The target is a DUF3504 domain-containing protein from Mytilus.

Target sequence: MDDIDLLEWDPIFLTQSSYSEVSEKKESDILSYFDLKQSDNDLEITRNQFRHGQPETAKSLQNKIEESVPKNSVKKYKWGYHVFKSWQAERRLRPISDNLGIPPNCSQKDFVHMDKTELSTSLEYFIAEAKKKDGGKYPSNSMYDLFSSIQGYIRHQKSSSINFFTDPEFLRTRQVLDAVMKERATEGLGANTCKQADVISVDEETALYDKGILGVDNP

Starting minibinder: MTKQEQLRQVAAELLAQGATARRGRRVLENAVSALMDQAGGEEPWDLYDLFRDLANEVRDDDARRRRQ

Here is the predicted structure of the unmutated complex.
């Protein structure tokens, strides 16, 4: 629904709509005059130079969208992908008894291809289990950024309307994330809500996320 | 100097200057981005984790200074 609404404001719509509406009802005499004047200018413009820019293709438009993503955002998305892939790889190496309570696709399927239910379940376990390479826990802001970066990675790889922060399939995933972030805050891992005077402001953290995560719902 | 040592030195300078949380994160993120571009192997993600830890240190220091 939201993607369709954005397409209705597409420049193609504006261009076609403006041209067809303006000229059709009073045109037999005015159109003749307008055609003669336009014809003289059109000959010169057509042979020398066009007013509007070089025509784009669907591919060149997609390239513009991809190039608009800051390099630091792409690195952040790839960081989330790497950590998730590392978690999946480790799950696949664990004894079968450790994996009986989790659907096999959570550790075996590329998350870009997971449906919302598979992804929601996988993220719940990932959020609870992910650790830094040295075995240390991620602080609250890093867990949030891992979660949002996985969404950013999916959107960077393909056109997707998935939204971890609003889609109902991820409600329990958000509850797990909130619980883990509160736990890390009480453990003193970085900025936390228990030390409101010591934490980075929500506005500053939100601005960092917005700049680094173009694929997340626009805050 | 290793890339990790270089990133830690950037953080140490930011702390010595009393950098704000926003400036500290921006400078460290640009530094880690440049260092990751120089790497070429696949292990730069440890460096990204370190960047995030160091940015949090600068943020916590800024918050402490604002209270004083």
């Amino acid at each position: 629904m939201d993607d369709i609404d954005l397409l209705e404001w597409d420049p193609i719509f504006l261009t076609q709509s403006s041209y067809s509406e303006v000229s059709e009802k009073k045109e037999s005499d005015i159109l003749s005059y307008f055609d003669l004047k336009q014809s003289d200018n059109d000959l010169e413009i057509t042979r020398n130079q066009f007013r509007h820019g070089q025509p784009e293709t669907a591919k060149s438009l997609q390239n513009k969208i991809e190039e608009s993503v800051p390099k630091n955002s792409v690195k952040k998305y790839k960081w989330g992908y790497h950590v998730f892939k590392s978690w999946q790889a480790e799950r696949r190496l664990r004894p079968i008894s450790d994996n009986l309570g989790i659907p096999p696709n959570c550790s075996q399927k590329d998350f870009v291809h997971m449906d919302k239910t598979e992804l929601s379940t996988s993220l719940e376990y990932f959020i609870a289990e992910a650790k830094k390479k040295d075995g240390g826990k991620y602080p609250s802001n890093s867990m949030y950024d891992l979660f949002s970066s996985i969404q950013g990675y999916i959107r960077h790889q393909k056109s997707s309307s998935i939204n971890f922060f609003t889609d109902p399939e991820f409600l329990r995933t958000r509850q797990v994330l909130d619980a883990v972030m509160k736990e890390r805050a009480t453990e003193g891992l970085g900025a936390n809500t228990c030390k409101q005077a010591d934490v980075i402001s929500v506005d500053e953290e939100t601005a960092l996320y917005d700049k680094g995560i173009l694929g997340v719902d626009n805050p | 100097m290793t890339k990790q040592e270089q990133l830690r030195q950037v953080a140490a300078e930011l702390l010595a200057q009393g950098a704000t949380a926003r400036r500290g994160r921006r400078v460290l993120e640009n530094a880690v981005s440049a260092l990751m571009d120089q790497a070429g192997g696949e292990e730069p993600w440890d460096l990204y984790d370190l960047f995030r830890d160091l940015a949090n240190e600068v943020r916590d220091d800024d918050a402490r200074r604002r209270r004083q």

However plausible they look, the structures and binding effects described here were all predicted, not measured.

The first variant combined S33A and R52A in the binder, and it ranked far worse than the start. S33, on helix 2, had hydrogen-bonded to the target's N72 and K75. R52, on helix 3, had rested against target W79 while forming a hydrogen bond to S142 and a salt bridge to D145. Alanine offers none of that polar chemistry, and no reliable pose emerged, though the two losses could not be weighed separately.

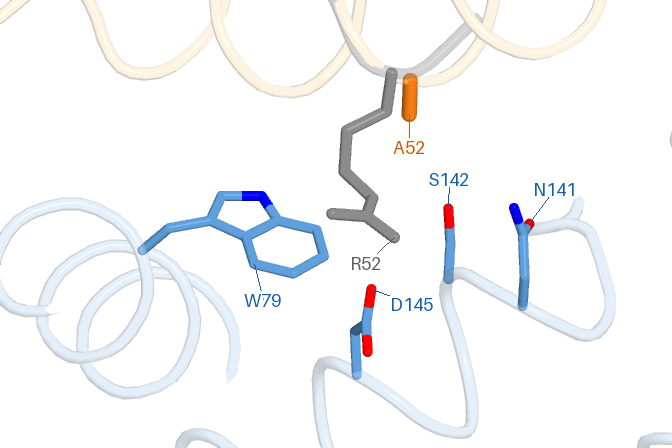
R52A overlaid on the earlier pose, with the old side chain in gray, the new one in orange and target W79, N141, S142 and D145 in blue. The close-ups each come from a single predicted structure, whose polar contacts are dashed; a bond that most other predictions lack is treated as absent in the text.

Q4R with D62E gave a better predicted binder, which became the current lead. Neither position, on helices 1 and 3 respectively, held a steady contact with the target before or after. The binder settled into a different pose, but the contacts did not explain the gain.

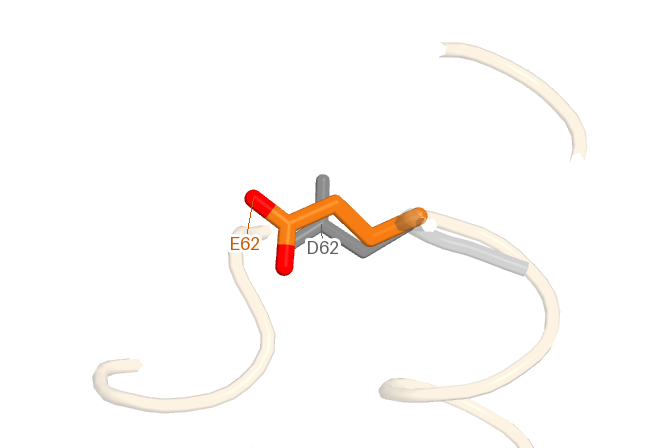
D62E, with the old binder overlaid on the new pose and no target residue near enough to draw.

With E57L and R67H added to that lead, computed binding went down sharply. Neither helix 3 residue had been in steady contact with the target in the current lead, although R67 had paired with target D198 in the starting design. The variant could not be placed with confidence, for no evident reason.

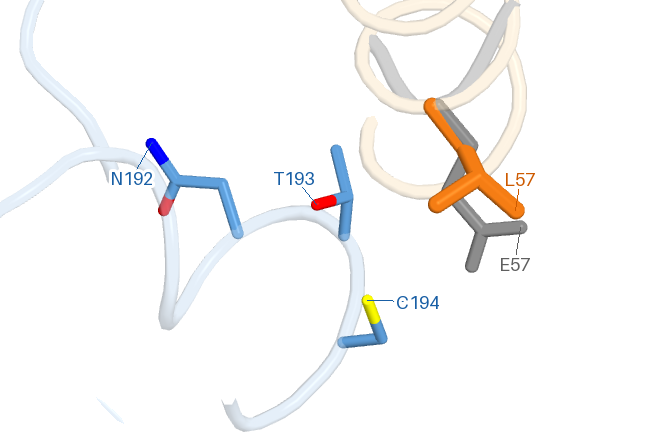
E57L on the earlier pose, near target N192, T193 and C194.

The replacements A34P and P44A were computed to be favorable, and both were carried forward. They put a proline into helix 2 and took one out of helix 3, at positions that never steadily engaged the target. The pose moved, with binder D46 no longer packing against target K133 and binder D49 letting go of target Y138. Proline constrains the backbone, so the pair may have changed how the helices sat.

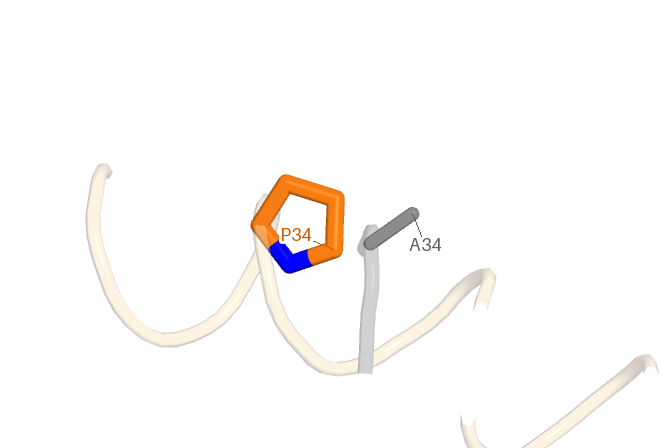
A34P, with no target residue close enough to be shown.

E29P, on helix 2, ranked far worse than the current lead. The glutamate had lain against target N72, which the proline only grazed. As the binder shifted, its N30 lost a hydrogen bond to N72 and its R25 lost a salt bridge to target D145. Another proline in this helix may have distorted it.

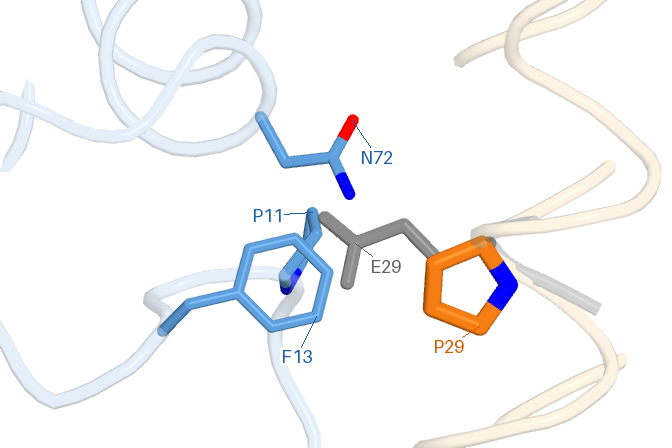
E29P beside target P11, F13 and N72, with the old binder overlaid on the new pose.

E29D made a much poorer predicted binder. The aspartate hydrogen-bonded to target N72 and formed a salt bridge with K75, but the pose changed, and binder N30 and S33 both lost their hydrogen bonds to N72. Binder R25 also parted from target D145. Keeping the charge was not enough, which suggested that glutamate's length mattered.

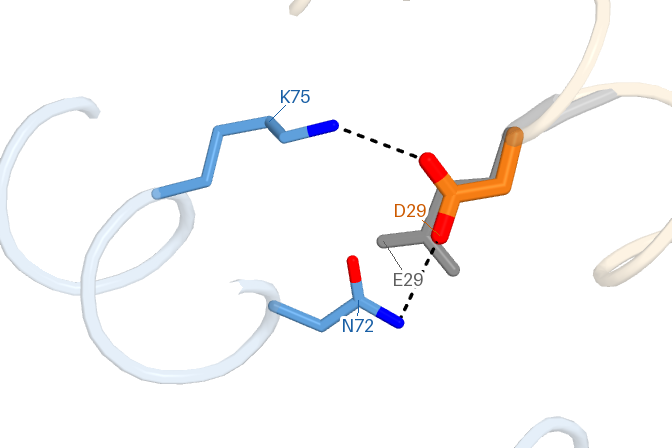
E29D with target N72 and K75, the old binder superposed on the new pose.

Computed binding fell steeply with E42M, near the start of helix 3. The glutamate had only brushed the target's H82 and K133, whereas methionine packed against H82. That closer contact came with a shifted pose that broke the bonds from binder R25 to target D145 and from binder N30 and S33 to target N72, apparently a poor trade.

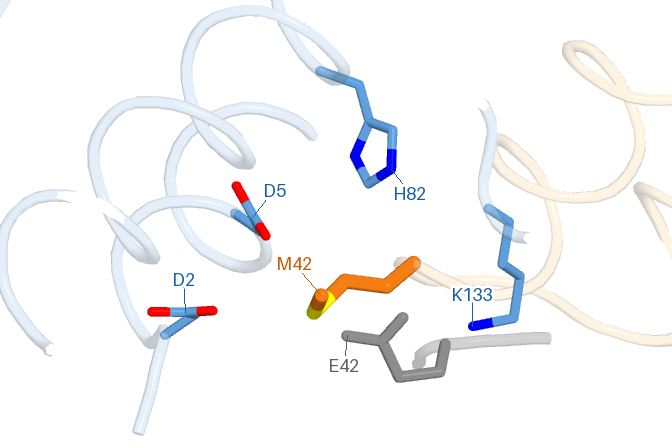
E42M among target D2, D5, H82 and K133.

The pair E29I and Y48A was computed to be highly unfavorable. Binder E29 had contacted target N72, and the ring of Y48, on helix 3, had covered target K76 and W79. The variant had no dependable pose. Removing the ring plausibly left a gap, but the isoleucine may have contributed too.

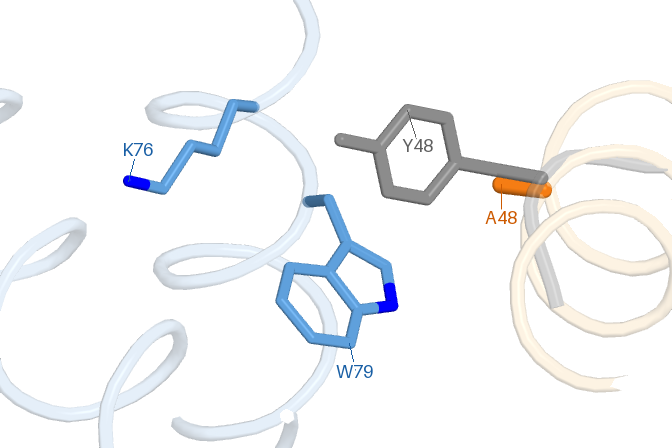
Y48A placed on the earlier pose, facing target K76 and W79.

Y48W ranked far below the current lead. Tryptophan kept the tyrosine's packing against target K76 and W79 and reached K75 as well. However, the binder moved, and although its E42 gained a salt bridge to target K133, its N30 and S33 lost their hydrogen bonds to target N72. The larger ring seemed to fit only at the expense of helix 2.

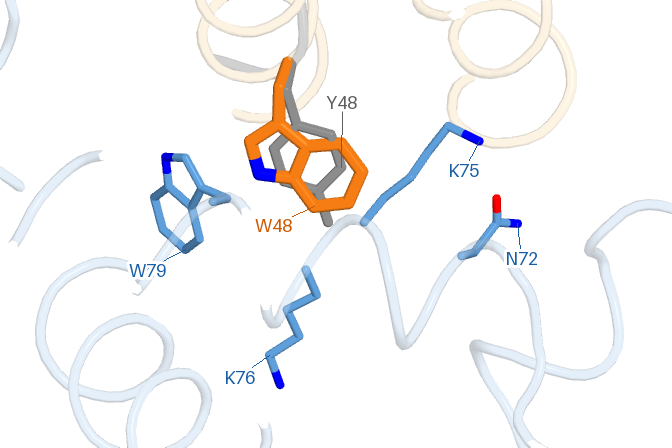
Y48W with target N72, K75, K76 and W79, the old binder overlaid on the new pose.

A variant carrying E42D and W45K was a far poorer predicted binder. E42 had made only glancing contacts, but W45, on helix 3, had nestled against the target's K78, W79 and H82. No trustworthy pose was found. The likelier cause was swapping a broad aromatic ring for a positive charge next to a target lysine, though W45K was not tested alone.

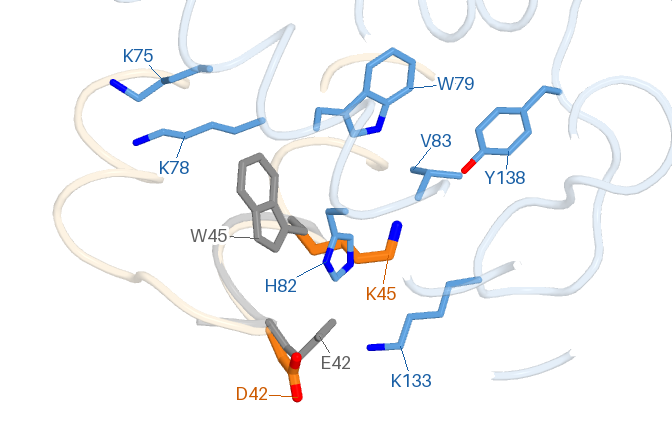
W45K and E42D on the earlier pose, with target K75, K78, W79, H82, V83, K133 and Y138.

E29S together with R59F ranked worse. Serine hydrogen-bonded to target N72 where glutamate had packed. On helix 3, phenylalanine leaned on target N192, whereas arginine had just skimmed N141. In the altered pose, binder E42 gained a hydrogen bond to target H82, but binder R25 lost its salt bridge to target D145, which may have outweighed the additions.

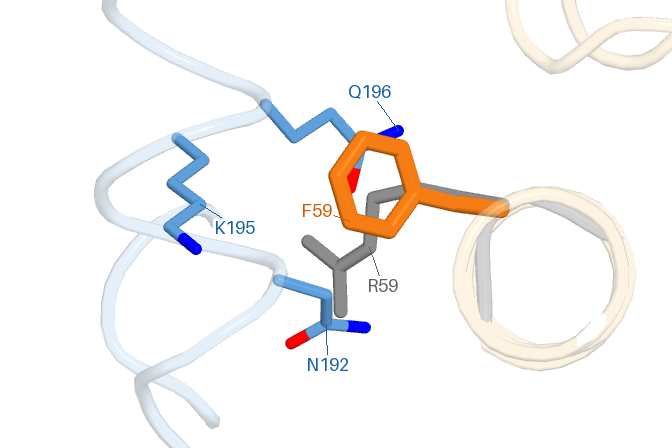
R59F near target N192, K195 and Q196, with the old binder superposed on the new pose.

When E29L was paired with D46N, computed binding dropped a long way. Two binder acids were gone: E29, which had sat against target N72, and D46 on helix 3, which had formed a salt bridge with target K133. Asparagine cannot supply that charge, but without a reliable pose or a separate test, neither replacement could be singled out.

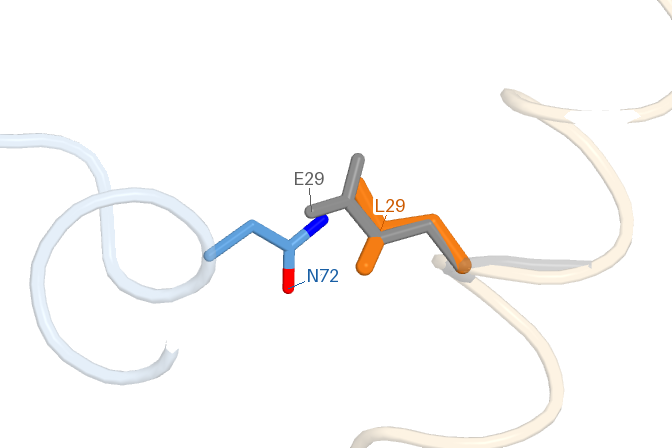
E29L set on the earlier pose, next to target N72.

Y48E was computed to be strongly unfavorable. The tyrosine had packed against target K76 and W79, and with glutamate in its place the binder found no convincing pose. An acid might look like a natural partner for K76, but this spot seemed to call for an aromatic ring, and, given the tryptophan result, one of about tyrosine's size.

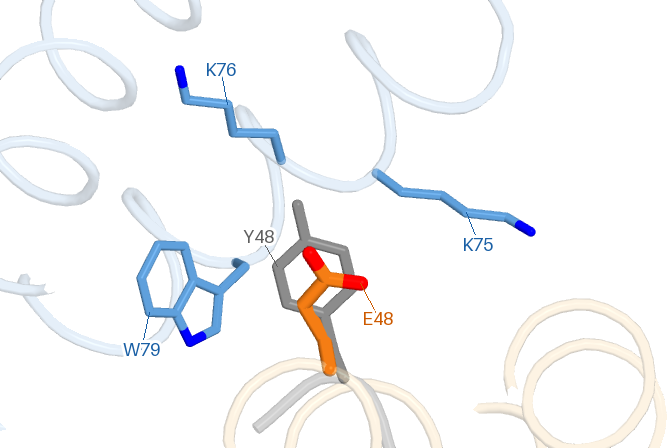
Y48E alongside target K75, K76 and W79.

N56F and R59Q, both on helix 3, produced a poorer predicted binder. Position 56 exchanged its hydrogen bond to target N141 for packing against P139, while glutamine at 59 stayed as loosely associated with N141 as arginine had been. The missing hydrogen bond was a plausible cause, although the two effects were not separated.

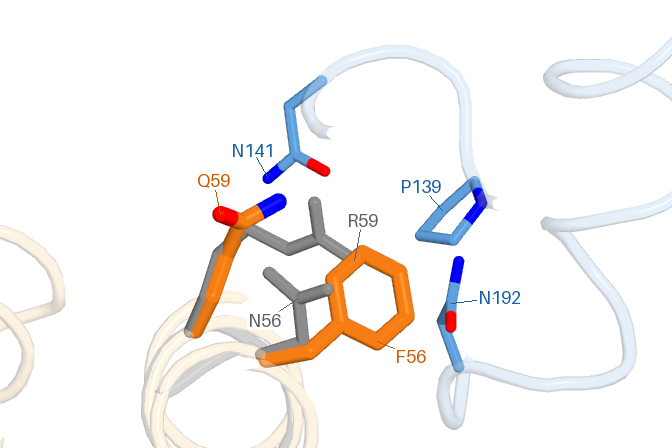
N56F and R59Q with target P139, N141 and N192, the old binder overlaid on the new pose.

The combination of M36Y and R67M ranked much worse. On helix 2, tyrosine lay against target K75 as methionine had, while position 67 lost its faint contact with target T193. The binder repositioned and picked up some contacts, but its W45 came away from target K78 and W79, and its N30 stopped hydrogen-bonding to target N72. Those losses probably counted for more.

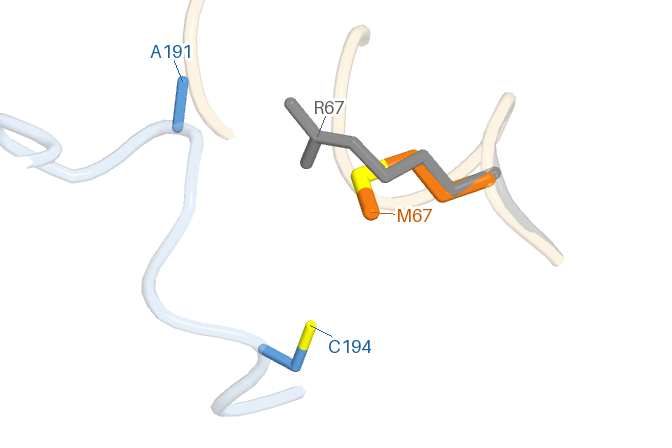
R67M near target A191 and C194, with the old binder superposed on the new pose.

S33D with R52Q sent computed binding far down. Aspartate made a salt bridge to target K75 in place of serine's hydrogen bonds to N72 and K75. Glutamine still touched target W79 but, being shorter and neutral, did not reproduce arginine's bonds to S142 and D145. The pose moved, and binder N30 and N56 lost their hydrogen bonds too. The new contacts apparently could not make up for so much of the polar network.

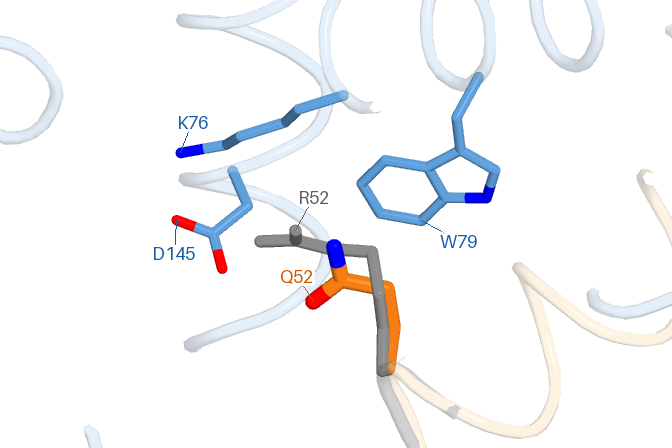
R52Q with target K76, W79 and D145, the old binder overlaid on the new pose.

D49E, on helix 3, ranked better than the current lead and was kept. The aspartate had hydrogen-bonded to target W79. Glutamate preserved that bond and added both a hydrogen bond and packing with target Y138, while binder E42 gained a salt bridge to target K133. One extra methylene probably gave the acid enough reach to engage both aromatic residues without displacing the binder.

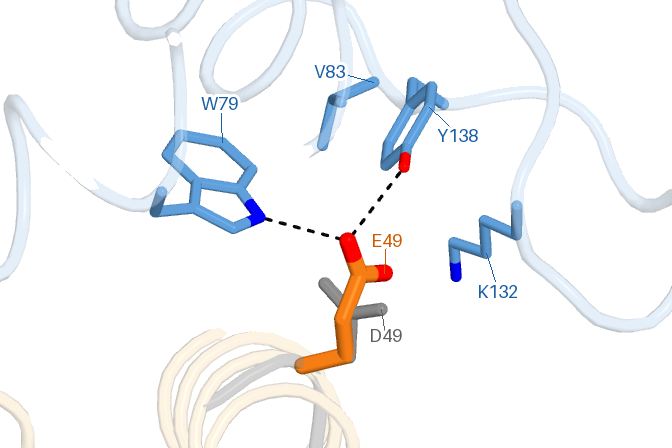
D49E among target W79, V83, K132 and Y138, with the old binder superposed on the new pose.

That variant, carrying Q4R, A34P, P44A, D49E and D62E, was the best overall. It ranked far better than the start, and its interface was predicted with confidence.

Final sequence: MTKREQLRQVAAELLAQGATARRGRRVLENAVSPLMDQAGGEEAWDLYELFRDLANEVRDDEARRRRQ

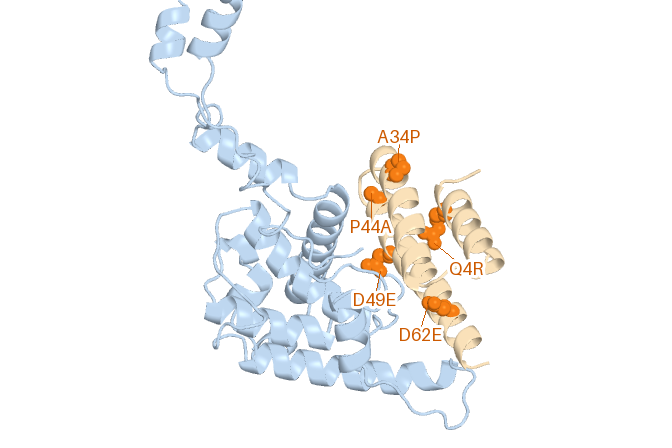
The whole final complex, with the target in pale blue, the binder in pale orange and the side chains that differ from the start as orange spheres.

The predictions favored a binder whose helix 3 gathered around target W79. That meant tryptophan at 45 against the target's K78, W79 and H82, tyrosine at 48 against K76 and W79, glutamate at 49 linking W79 and Y138, and arginine at 52 reaching past W79 to S142 and D145. Around this core, binder acids at 42, 46 and 53 met the target's K132 and K133, and asparagine at 56 hydrogen-bonded to target N141.

On helix 2, the favored arrangement put binder E29 and N30 against target N72, binder S33, M36 and D37 around target K75, and binder R25 opposite target D145. Of all these binder positions, only 29, 42, 48 and 49 were changed singly, so the case for the others rested on paired replacements or modelled contacts.

The predictions argued against shortening the binder's E29 or making it proline, against a larger ring or an acid at 48, and against methionine at 42. Above all, they disfavored new local contacts that cost helix 2 its bonds to target N72 or D145. Computed gains came instead from replacements outside the steady contacts and from a modest extension of an acid that was already well placed.